User: The target is a YbaK/EbsC family protein from an unclassified Streptomyces.

Target sequence: MVTVQGYLQQRNVACKEYQHSPAYTAIARAEALVRMHSVDPLDVVKVLLLRAGRFRSKWSLVIIPAGRRLNMYTASQSVGRECRLATEQEIRKMFPWCSLGCLPALGGLLRIPQYIDPDVCQRQVIIFSAGEPAHSVEVSLDDLINVEPDVAVKALCRVAI

Starting nanobody: EVQLQASGGGFVQPGGSLRLSCAASGATFSRGWMGWFRQAPGKEREFVSAILVRNPKLHYYADSVKGRFTISRDNSKNTVYLQMNSLRAEDTATYYCAWIELYYYDQQYYYWGQGTQVTVSS

Predicted complex (target, then binder):
């Protein structure tokens, strides 16, 4: 399995790496990064695995601000199918190399599409876990969008801008 | 002063197409969203589509227009377009262009243009 940093390097995407106290949620990660590295907490994102549909399920990665909650009704409307969050067991089975709460914002690495909330789109950089509780990366959002194979903007928290 | 001028409205039959344009002036548009909203008589103004000024690959649509409308931006100009295909009677409205400057997550500032009328009728 290619590491987060290796994946980005192969695609010529520069990243800044952060070591920090262990964090298992996006909010805790933002707090640790603010305390230890003085990053802008608005650049920290929450990465969730979403399952769409009952019969022929499809997986997608959803990227929302760390301080926001996913709105399942809004997300289902935006995706066009009934959605739910992946269970811990599903995440462990699909991505055993990744600690729970530490999914990276890299749909191409995970080989699934990813959806970005409009409130994230205005950030110039985003910060997310490198698959481990104490290690995060910062990347240019535009650089990431340019290399990622399947990215779309969808309303995931609130209905409109 | 920021000015937004929408144009391209008109009368069209159901199933037809129109292309709206929104020319922006009076500021350097380097951040925020350019978008389209619409208002039918007796109804509230509703979101139609938005495109990120910094990166036009980032755009999205209201569910009611997905697959029929396409938003785009001219890279060399401060102009945003809305290509409207497969028009239906319920698309009849005054269409407004807006620049939406998101200062912080919960604070948005809207700059509105004049509306352009779109009428879809047999």
């Amino acid at each position: 399995m290619v590491t987060v940093q290796g994946y980005l390097q192969q695609r010529n995407v520069a990243c800044k790496e952060y070591q920090h106290s262990p964090a298992y949620t996006a909010i805790a990660r933002a707090e640790a990064l603010v305390r230890m590295h003085s990053v802008d907490p608005l650049d920290v994102v929450k990465v969730l695995l979403l399952r769409a549909g009952r019969f022929r399920s499809k997986w997608s990665l959803v990227i929302i601000p760390a301080g926001r909650r996913l709105n399942m009704y809004t997300a289902s409307q935006s995706v066009g199918r009934e959605c739910r969050l992946a269970t811990e067991q599903e995440i462990r089975k699909m991505f055993p190399w990744c600690s729970l709460g530490c999914l990276p914002a890299l749909g191409g690495l995970l080989r699934i599409p990813q959806y970005i909330d409009p409130d994230v789109c205005q950030r110039q950089v985003i910060i997310f876990s490198a698959g481990e509780p104490a290690h995060s990366v910062e990347v240019s959002l535009d650089d990431l969008i340019n290399v990622e194979p399947d990215v779309a903007v969808k309303a995931l928290c609130r209905v409109a801008i | 002063e920021v000015q937004l001028q929408a144009s391209g409205g008109g009368f069209v039959q159901p199933g037809g197409s129109l292309r709206l344009s929104c020319a922006a002036s009076g500021a350097t548009f380097s951040r925020g969203w350019m978008g389209w909203f619409r208002q039918a008589p007796g109804k509230e103004r509703e979101f139609v589509s938005a495109i990120l000024v910094r990166n036009p690959k980032l755009h999205y649509y209201a569910d009611s227009v997905k697959g029929r409308f396409t938003i785009s931006r001219d890279n060399s100009k401060n102009t945003v377009y809305l290509q409207m295909n497969s028009l239906r009677a319920e698309d009849t409205a005054t269409y407004y262009c807006a620049w939406i400057e998101l200062y912080y997550y919960d604070q948005q500032y809207y700059y509105w243009g004049q509306g352009t009328q779109v009428t879809v009728s047999s």

None of these binders has been made or assayed, so every structure and outcome is a prediction. What does Q108P in CDR3 do, numbering each chain sequentially?

Reply: Q108P comes out ahead of the starting design in the prediction. Gln108 rests against the target's Ile161, whereas proline only grazes Arg158 and Ile161. Nearby, the backbones of binder Leu102 and Tyr103 gain hydrogen bonds to target Gln122 and Arg158, although binder Phe47 and Tyr105 lose some packing. Proline may help by restricting the loop's shape. This mutant becomes the template for further substitutions.

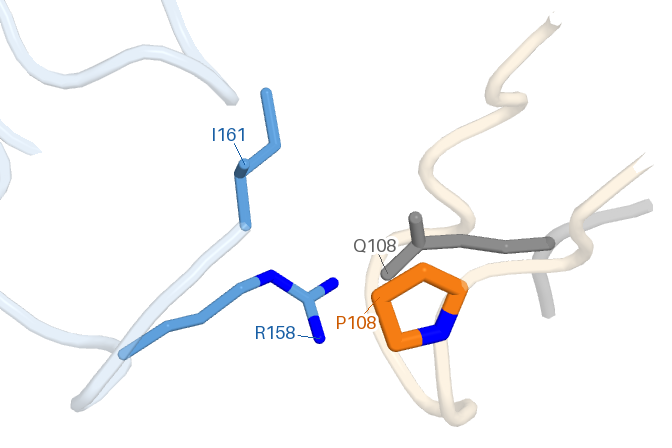
Q108P beside target Arg158 and Ile161, with the old side chain gray, the new one orange and target residues blue. The close-ups each come from a single predicted structure, whose polar contacts are dashed; a bond that most other predictions lack is treated as absent in the text.

User: What about W33N in CDR1?

Reply: W33N falls far behind the template. Trp33 lies against the target's Pro118, Cys121, Gln122 and Ile161 and hydrogen-bonds to Gln122. With asparagine, no reliable binding arrangement is predicted, probably because a small amide cannot cover the surface that the broad indole ring does.

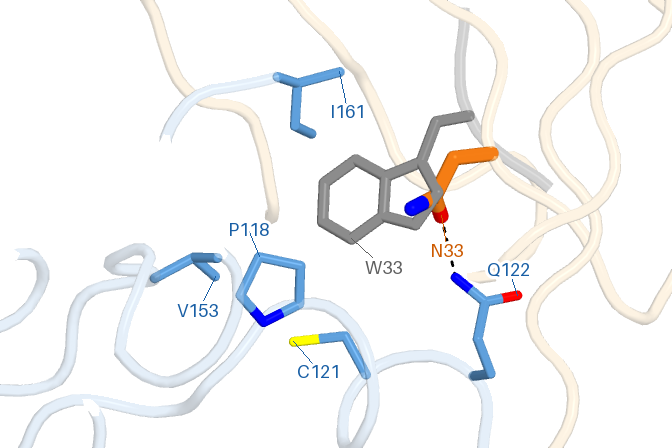
W33N with target Pro118, Cys121, Gln122, Val153 and Ile161.

User: How does Y103R in CDR3 fare?

Reply: The prediction puts Y103R far ahead, and it becomes the template. Tyrosine and arginine make the same backbone hydrogen bond to target Arg158, so this position's own contacts do not explain the gain. Elsewhere, binder Phe37 meets target Ile161, binder Arg54 bonds to the backbone of target Gln122, and binder Leu102 reaches Arg158. The benefit may be indirect.

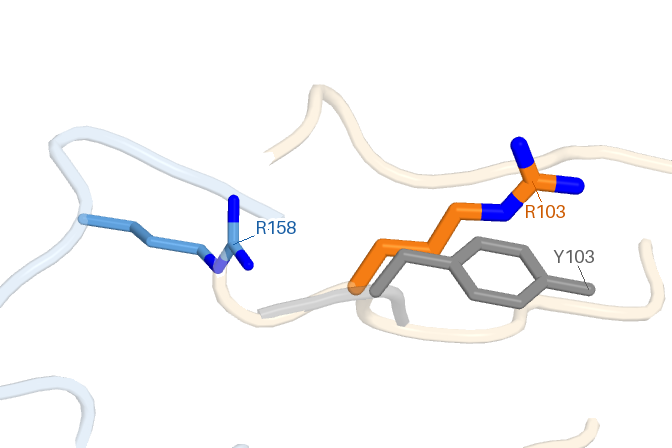
Y103R beside target Arg158.

User: And its neighbor, with Y104M?

Reply: Y104M comes out ahead and is carried forward. Like tyrosine, methionine sits against the target's Leu42 and Pro65 and bonds through its backbone to target Arg68. Binder Tyr105 now also leans on Arg68. A flexible, nonpolar chain may fit this hydrophobic patch while leaving the adjacent ring room to settle.

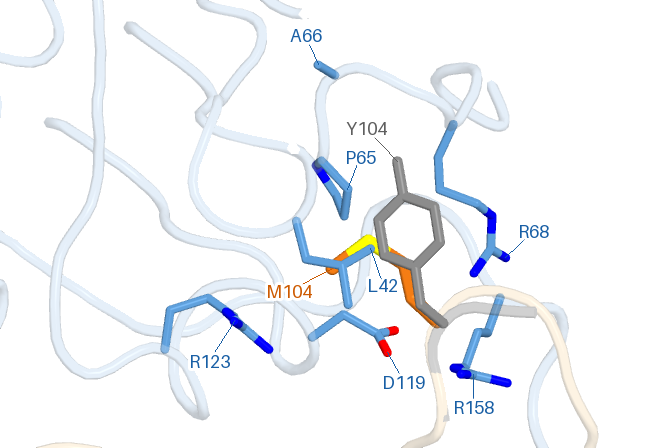
Y104M among target residues including Leu42, Pro65 and Arg68.

User: What happens with L102N, also in CDR3?

Reply: L102N lands behind the template. Leu102 touches the target's Pro118, Asp119, Gln122 and Arg158, with a backbone hydrogen bond to Gln122. Asparagine keeps that bond and adds one to Asp119, but gives up the packing, and binder Trp33 loses its bond to Gln122. The new polar contact apparently cannot repay the loss of leucine's nonpolar surface.

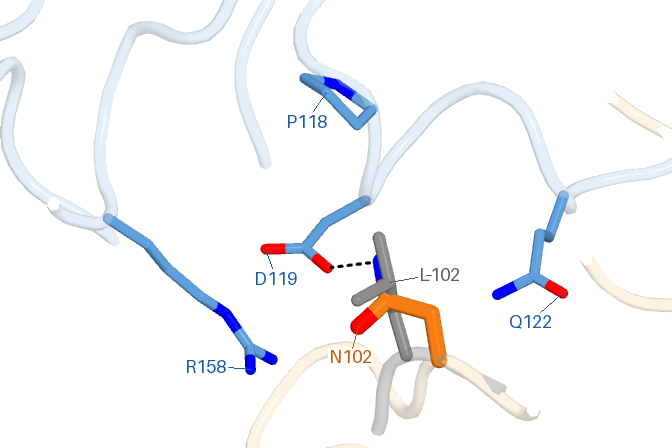
L102N with target Pro118, Asp119, Gln122 and Arg158.

User: And proline there, L102P?

Reply: This mutant trails by a wide margin in the prediction. Of leucine's target partners, proline retains only Gln122, and the backbone hydrogen bond disappears, which is consistent with proline having no amide hydrogen to donate. Binder Trp33 also parts from Gln122. Several binder residues gain contact with target Ile161, evidently without compensating.

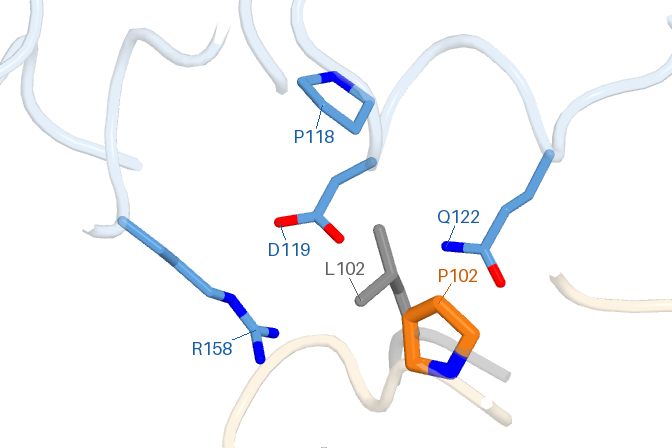
L102P beside target Pro118, Asp119, Gln122 and Arg158.

User: What does L102D give?

Reply: L102D comes out far behind, with no dependable placement on the target. Aspartate is branched somewhat like leucine, but it would put a negative charge into a packed site beside the target's Asp119. Repulsion and the cost of shedding water are plausible causes.

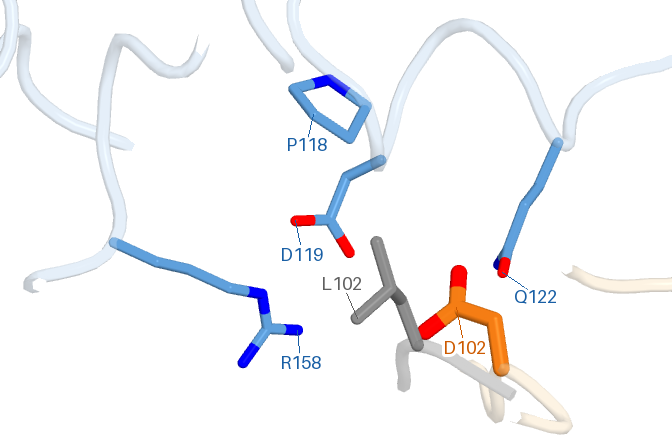
L102D laid onto the template's pose, with target Pro118, Asp119, Gln122 and Arg158.

User: Over in CDR2, how does N55R do?

Reply: N55R drops far behind the template. Asn55 touches and hydrogen-bonds to the target's Asp142. Arginine forms a salt bridge with that residue and bonds to the backbone of target Cys121 and Arg123, but the nanobody shifts, and its Trp33 loses contact with Cys121 and Gln122. The longer side chain seems to win attractive local contacts at the expense of the overall fit.

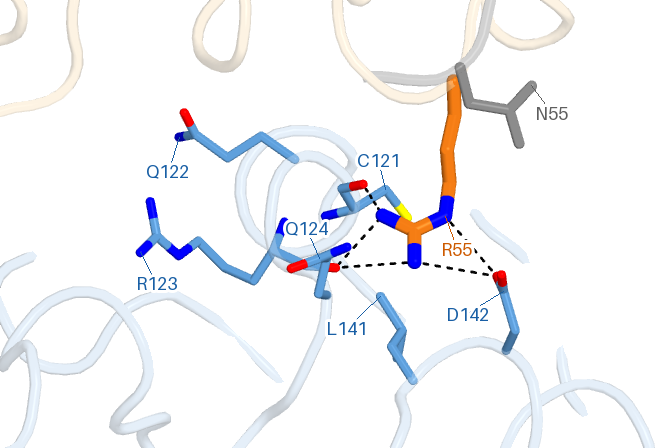
N55R with the template laid onto the new pose, near target Cys121, Arg123 and Asp142.

User: What about L52V in the same loop?

Reply: The prediction places L52V far behind. Leu52 nestles against the target's Cys121 and Gln122, which the shorter valine scarcely reaches. Other contacts go too, including the bonds from binder Trp33 to target Gln122 and from binder Met104 to target Arg68. Hydrophobicity without enough reach appears insufficient here.

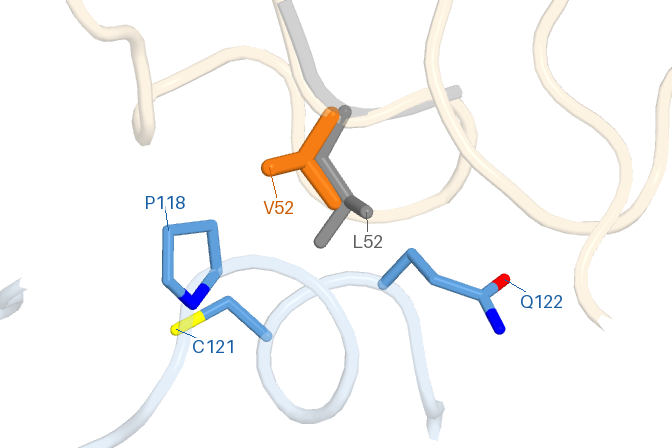
L52V with the template laid onto the new pose, near target Pro118, Cys121 and Gln122.

User: And a larger residue, L52Y?

Reply: L52Y also ends up far behind. Tyrosine keeps contact with target Gln122 but loses Cys121, and binder Arg54 no longer bonds to the backbone of target Cys121 and Arg123. The ring may crowd its neighbors. Together with valine, it suggests a space closely matched to leucine.

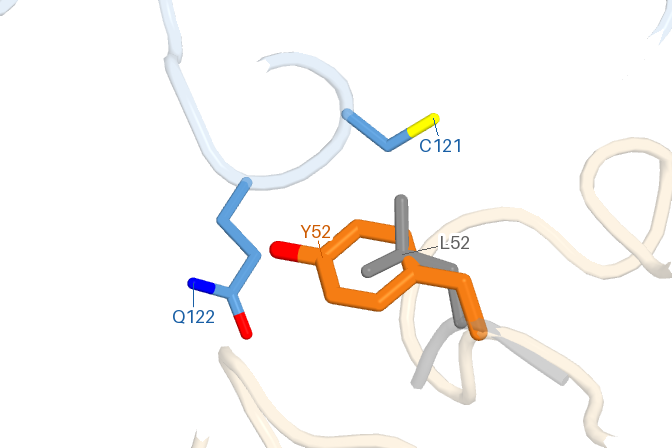
L52Y beside target Cys121 and Gln122.

User: Back in CDR3, what does L102V do?

Reply: L102V comes out far behind in the prediction. Valine touches only Gln122 on the target and lacks leucine's backbone bond to it, while binder Trp33 and Leu52 each lose an interaction with that residue. Since polar asparagine costs less, length and branching probably matter here alongside hydrophobicity.

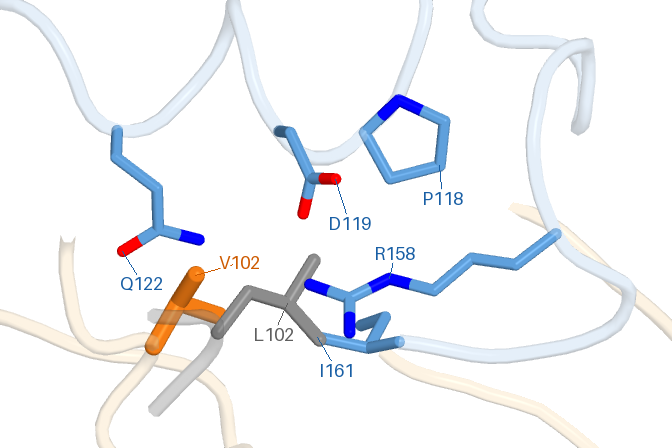
L102V with target Pro118, Asp119, Gln122, Arg158 and Ile161.

User: How about revisiting position 108 with P108I?

Reply: P108I comes out about level, so the template keeps proline. Isoleucine rests on target Ile161, which proline only brushes. Binder Asp106 gains a salt bridge to target Arg68 and binder Gln107 a backbone bond to target Arg158, but the binder's Met104 and Tyr105 give up contacts. These changes along CDR3 seem to cancel.

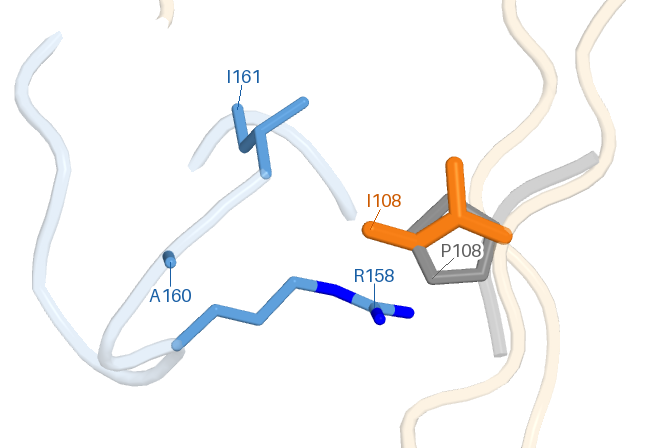
P108I beside target Arg158, Ala160 and Ile161.

User: Where does L102E stand?

Reply: It stands far behind the template. Leucine's packing and backbone bond give way to a complex too uncertain to interpret. Glutamate is longer than aspartate yet fares similarly, which supports the inference that negative charge is unwelcome beside the target's Asp119.

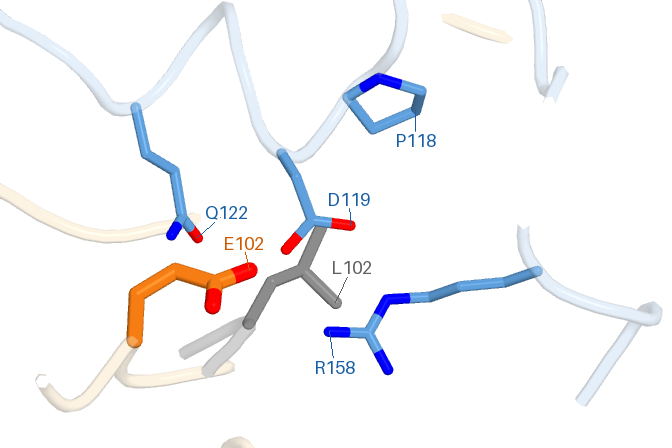
L102E laid onto the template's pose, with target Pro118, Asp119, Gln122 and Arg158.

User: What about Y110A, toward the end of CDR3?

Reply: Y110A is roughly even with the template, which retains tyrosine. Tyr110 lies against the target's Ile161, while alanine makes no consistent contact. That interaction with the very end of the target chain therefore seems to add little to predicted binding.

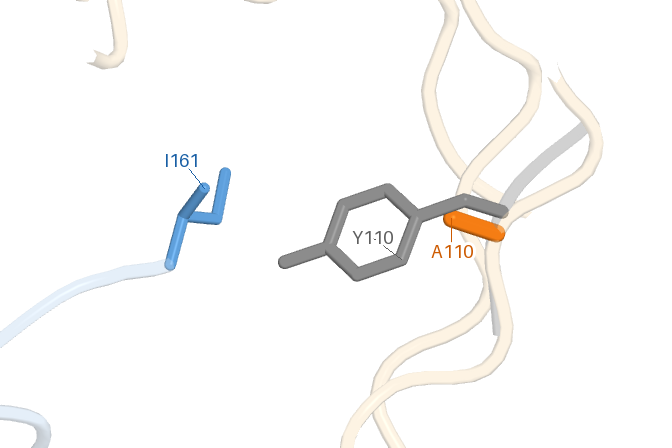
Y110A near target Ile161.

User: And I100T, near the start of that loop?

Reply: The prediction leaves I100T far behind. Ile100 only skims the target's Gln122. Threonine instead meets target Ile161, as do binder Trp33 and Ala50, while Trp33 loses its bond to Gln122 and binder Tyr105 leaves target Gly67 and Arg68. Isoleucine may act as a nonpolar support that positions the residues around it.

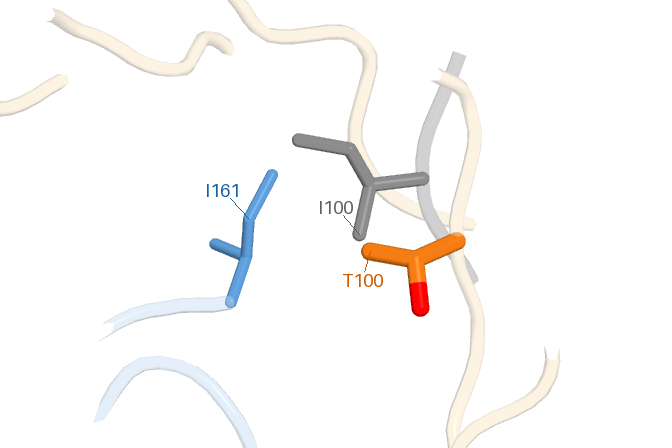
I100T beside target Ile161.

User: What does I100V do at the same position?

Reply: I100V falls far behind as well, and no trustworthy complex emerges. Valine is nonpolar and just one carbon smaller, so polarity alone cannot account for both results at this position. Isoleucine's faint touch on target Gln122 does not explain the loss either; its full bulk may be needed within the binder.

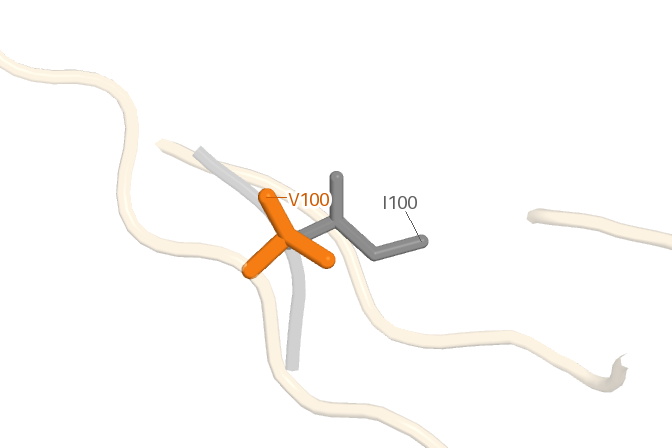
I100V laid onto the template's pose, with no target residue near enough to draw.

User: How does N55D in CDR2 compare?

Reply: N55D comes out far behind, without a settled position on the target. The amide of Asn55 can donate a hydrogen bond to target Asp142. Aspartate has nearly the same shape but lacks that donor, and would probably repel the target's carboxylate.

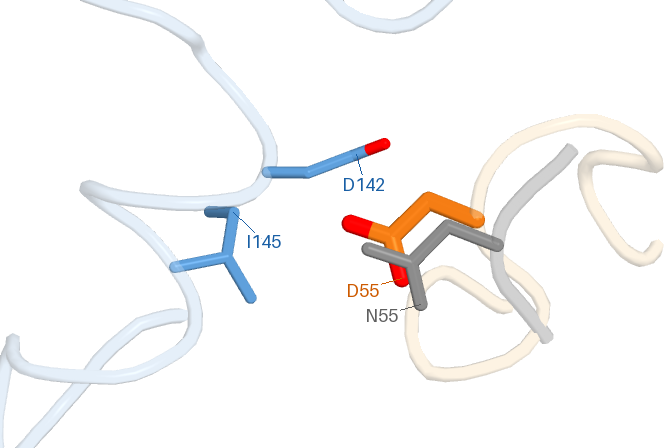
N55D laid onto the template's pose, with target Asp142 and Ile145.

User: And W33Y in CDR1?

Reply: W33Y lags far behind in the prediction and cannot be placed reliably. In the template, Trp33 spans the target's Pro118, Cys121 and Gln122 and hydrogen-bonds to Gln122. Tyrosine is also aromatic and can donate a hydrogen bond, so the particular size and geometry of the indole seem to matter.

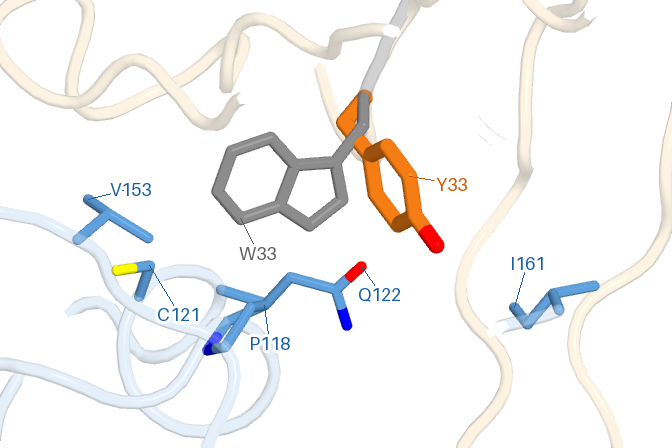
W33Y laid onto the template's pose, with target residues including Pro118, Cys121 and Gln122.

User: Which design is best overall?

Reply: The template carrying Q108P, Y103R and Y104M is best. It comes out far ahead of the starting nanobody, and its interface is predicted with confidence.

Final sequence: EVQLQASGGGFVQPGGSLRLSCAASGATFSRGWMGWFRQAPGKEREFVSAILVRNPKLHYYADSVKGRFTISRDNSKNTVYLQMNSLRAEDTATYYCAWIELRMYDQPYYYWGQGTQVTVSS

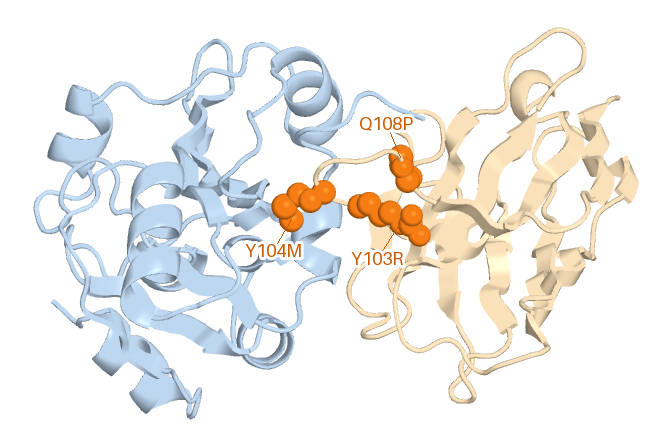
The whole final complex, with the target pale blue, the binder pale orange and the side chains that differ from the start as orange spheres.

User: What does this target want from a binder?

Reply: The predictions favor closely fitted nonpolar side chains over the target's helical Pro118, Cys121 and Gln122: tryptophan at binder position 33 and leucines at 52 and 102, with isoleucine at 100 as a likely support. Facing target Asp142, they favor a small neutral donor, the binder's Asn55. Binder Arg54 forms a salt bridge to that aspartate, and binder Leu58 and Tyr60 cover target Val153, though no substitution probes these three.

The predicted gains lie in CDR3, with proline at 108, arginine at 103 and methionine at 104, the last against target Leu42 and Pro65. Isoleucine at 108 and alanine at 110 are tolerated. The predictions argue against acidic residues at binder positions 55 and 102, against proline or asparagine at 102, and against resizing the side chains at 33, 52, 55, 100 or 102, even when the substitution looks conservative.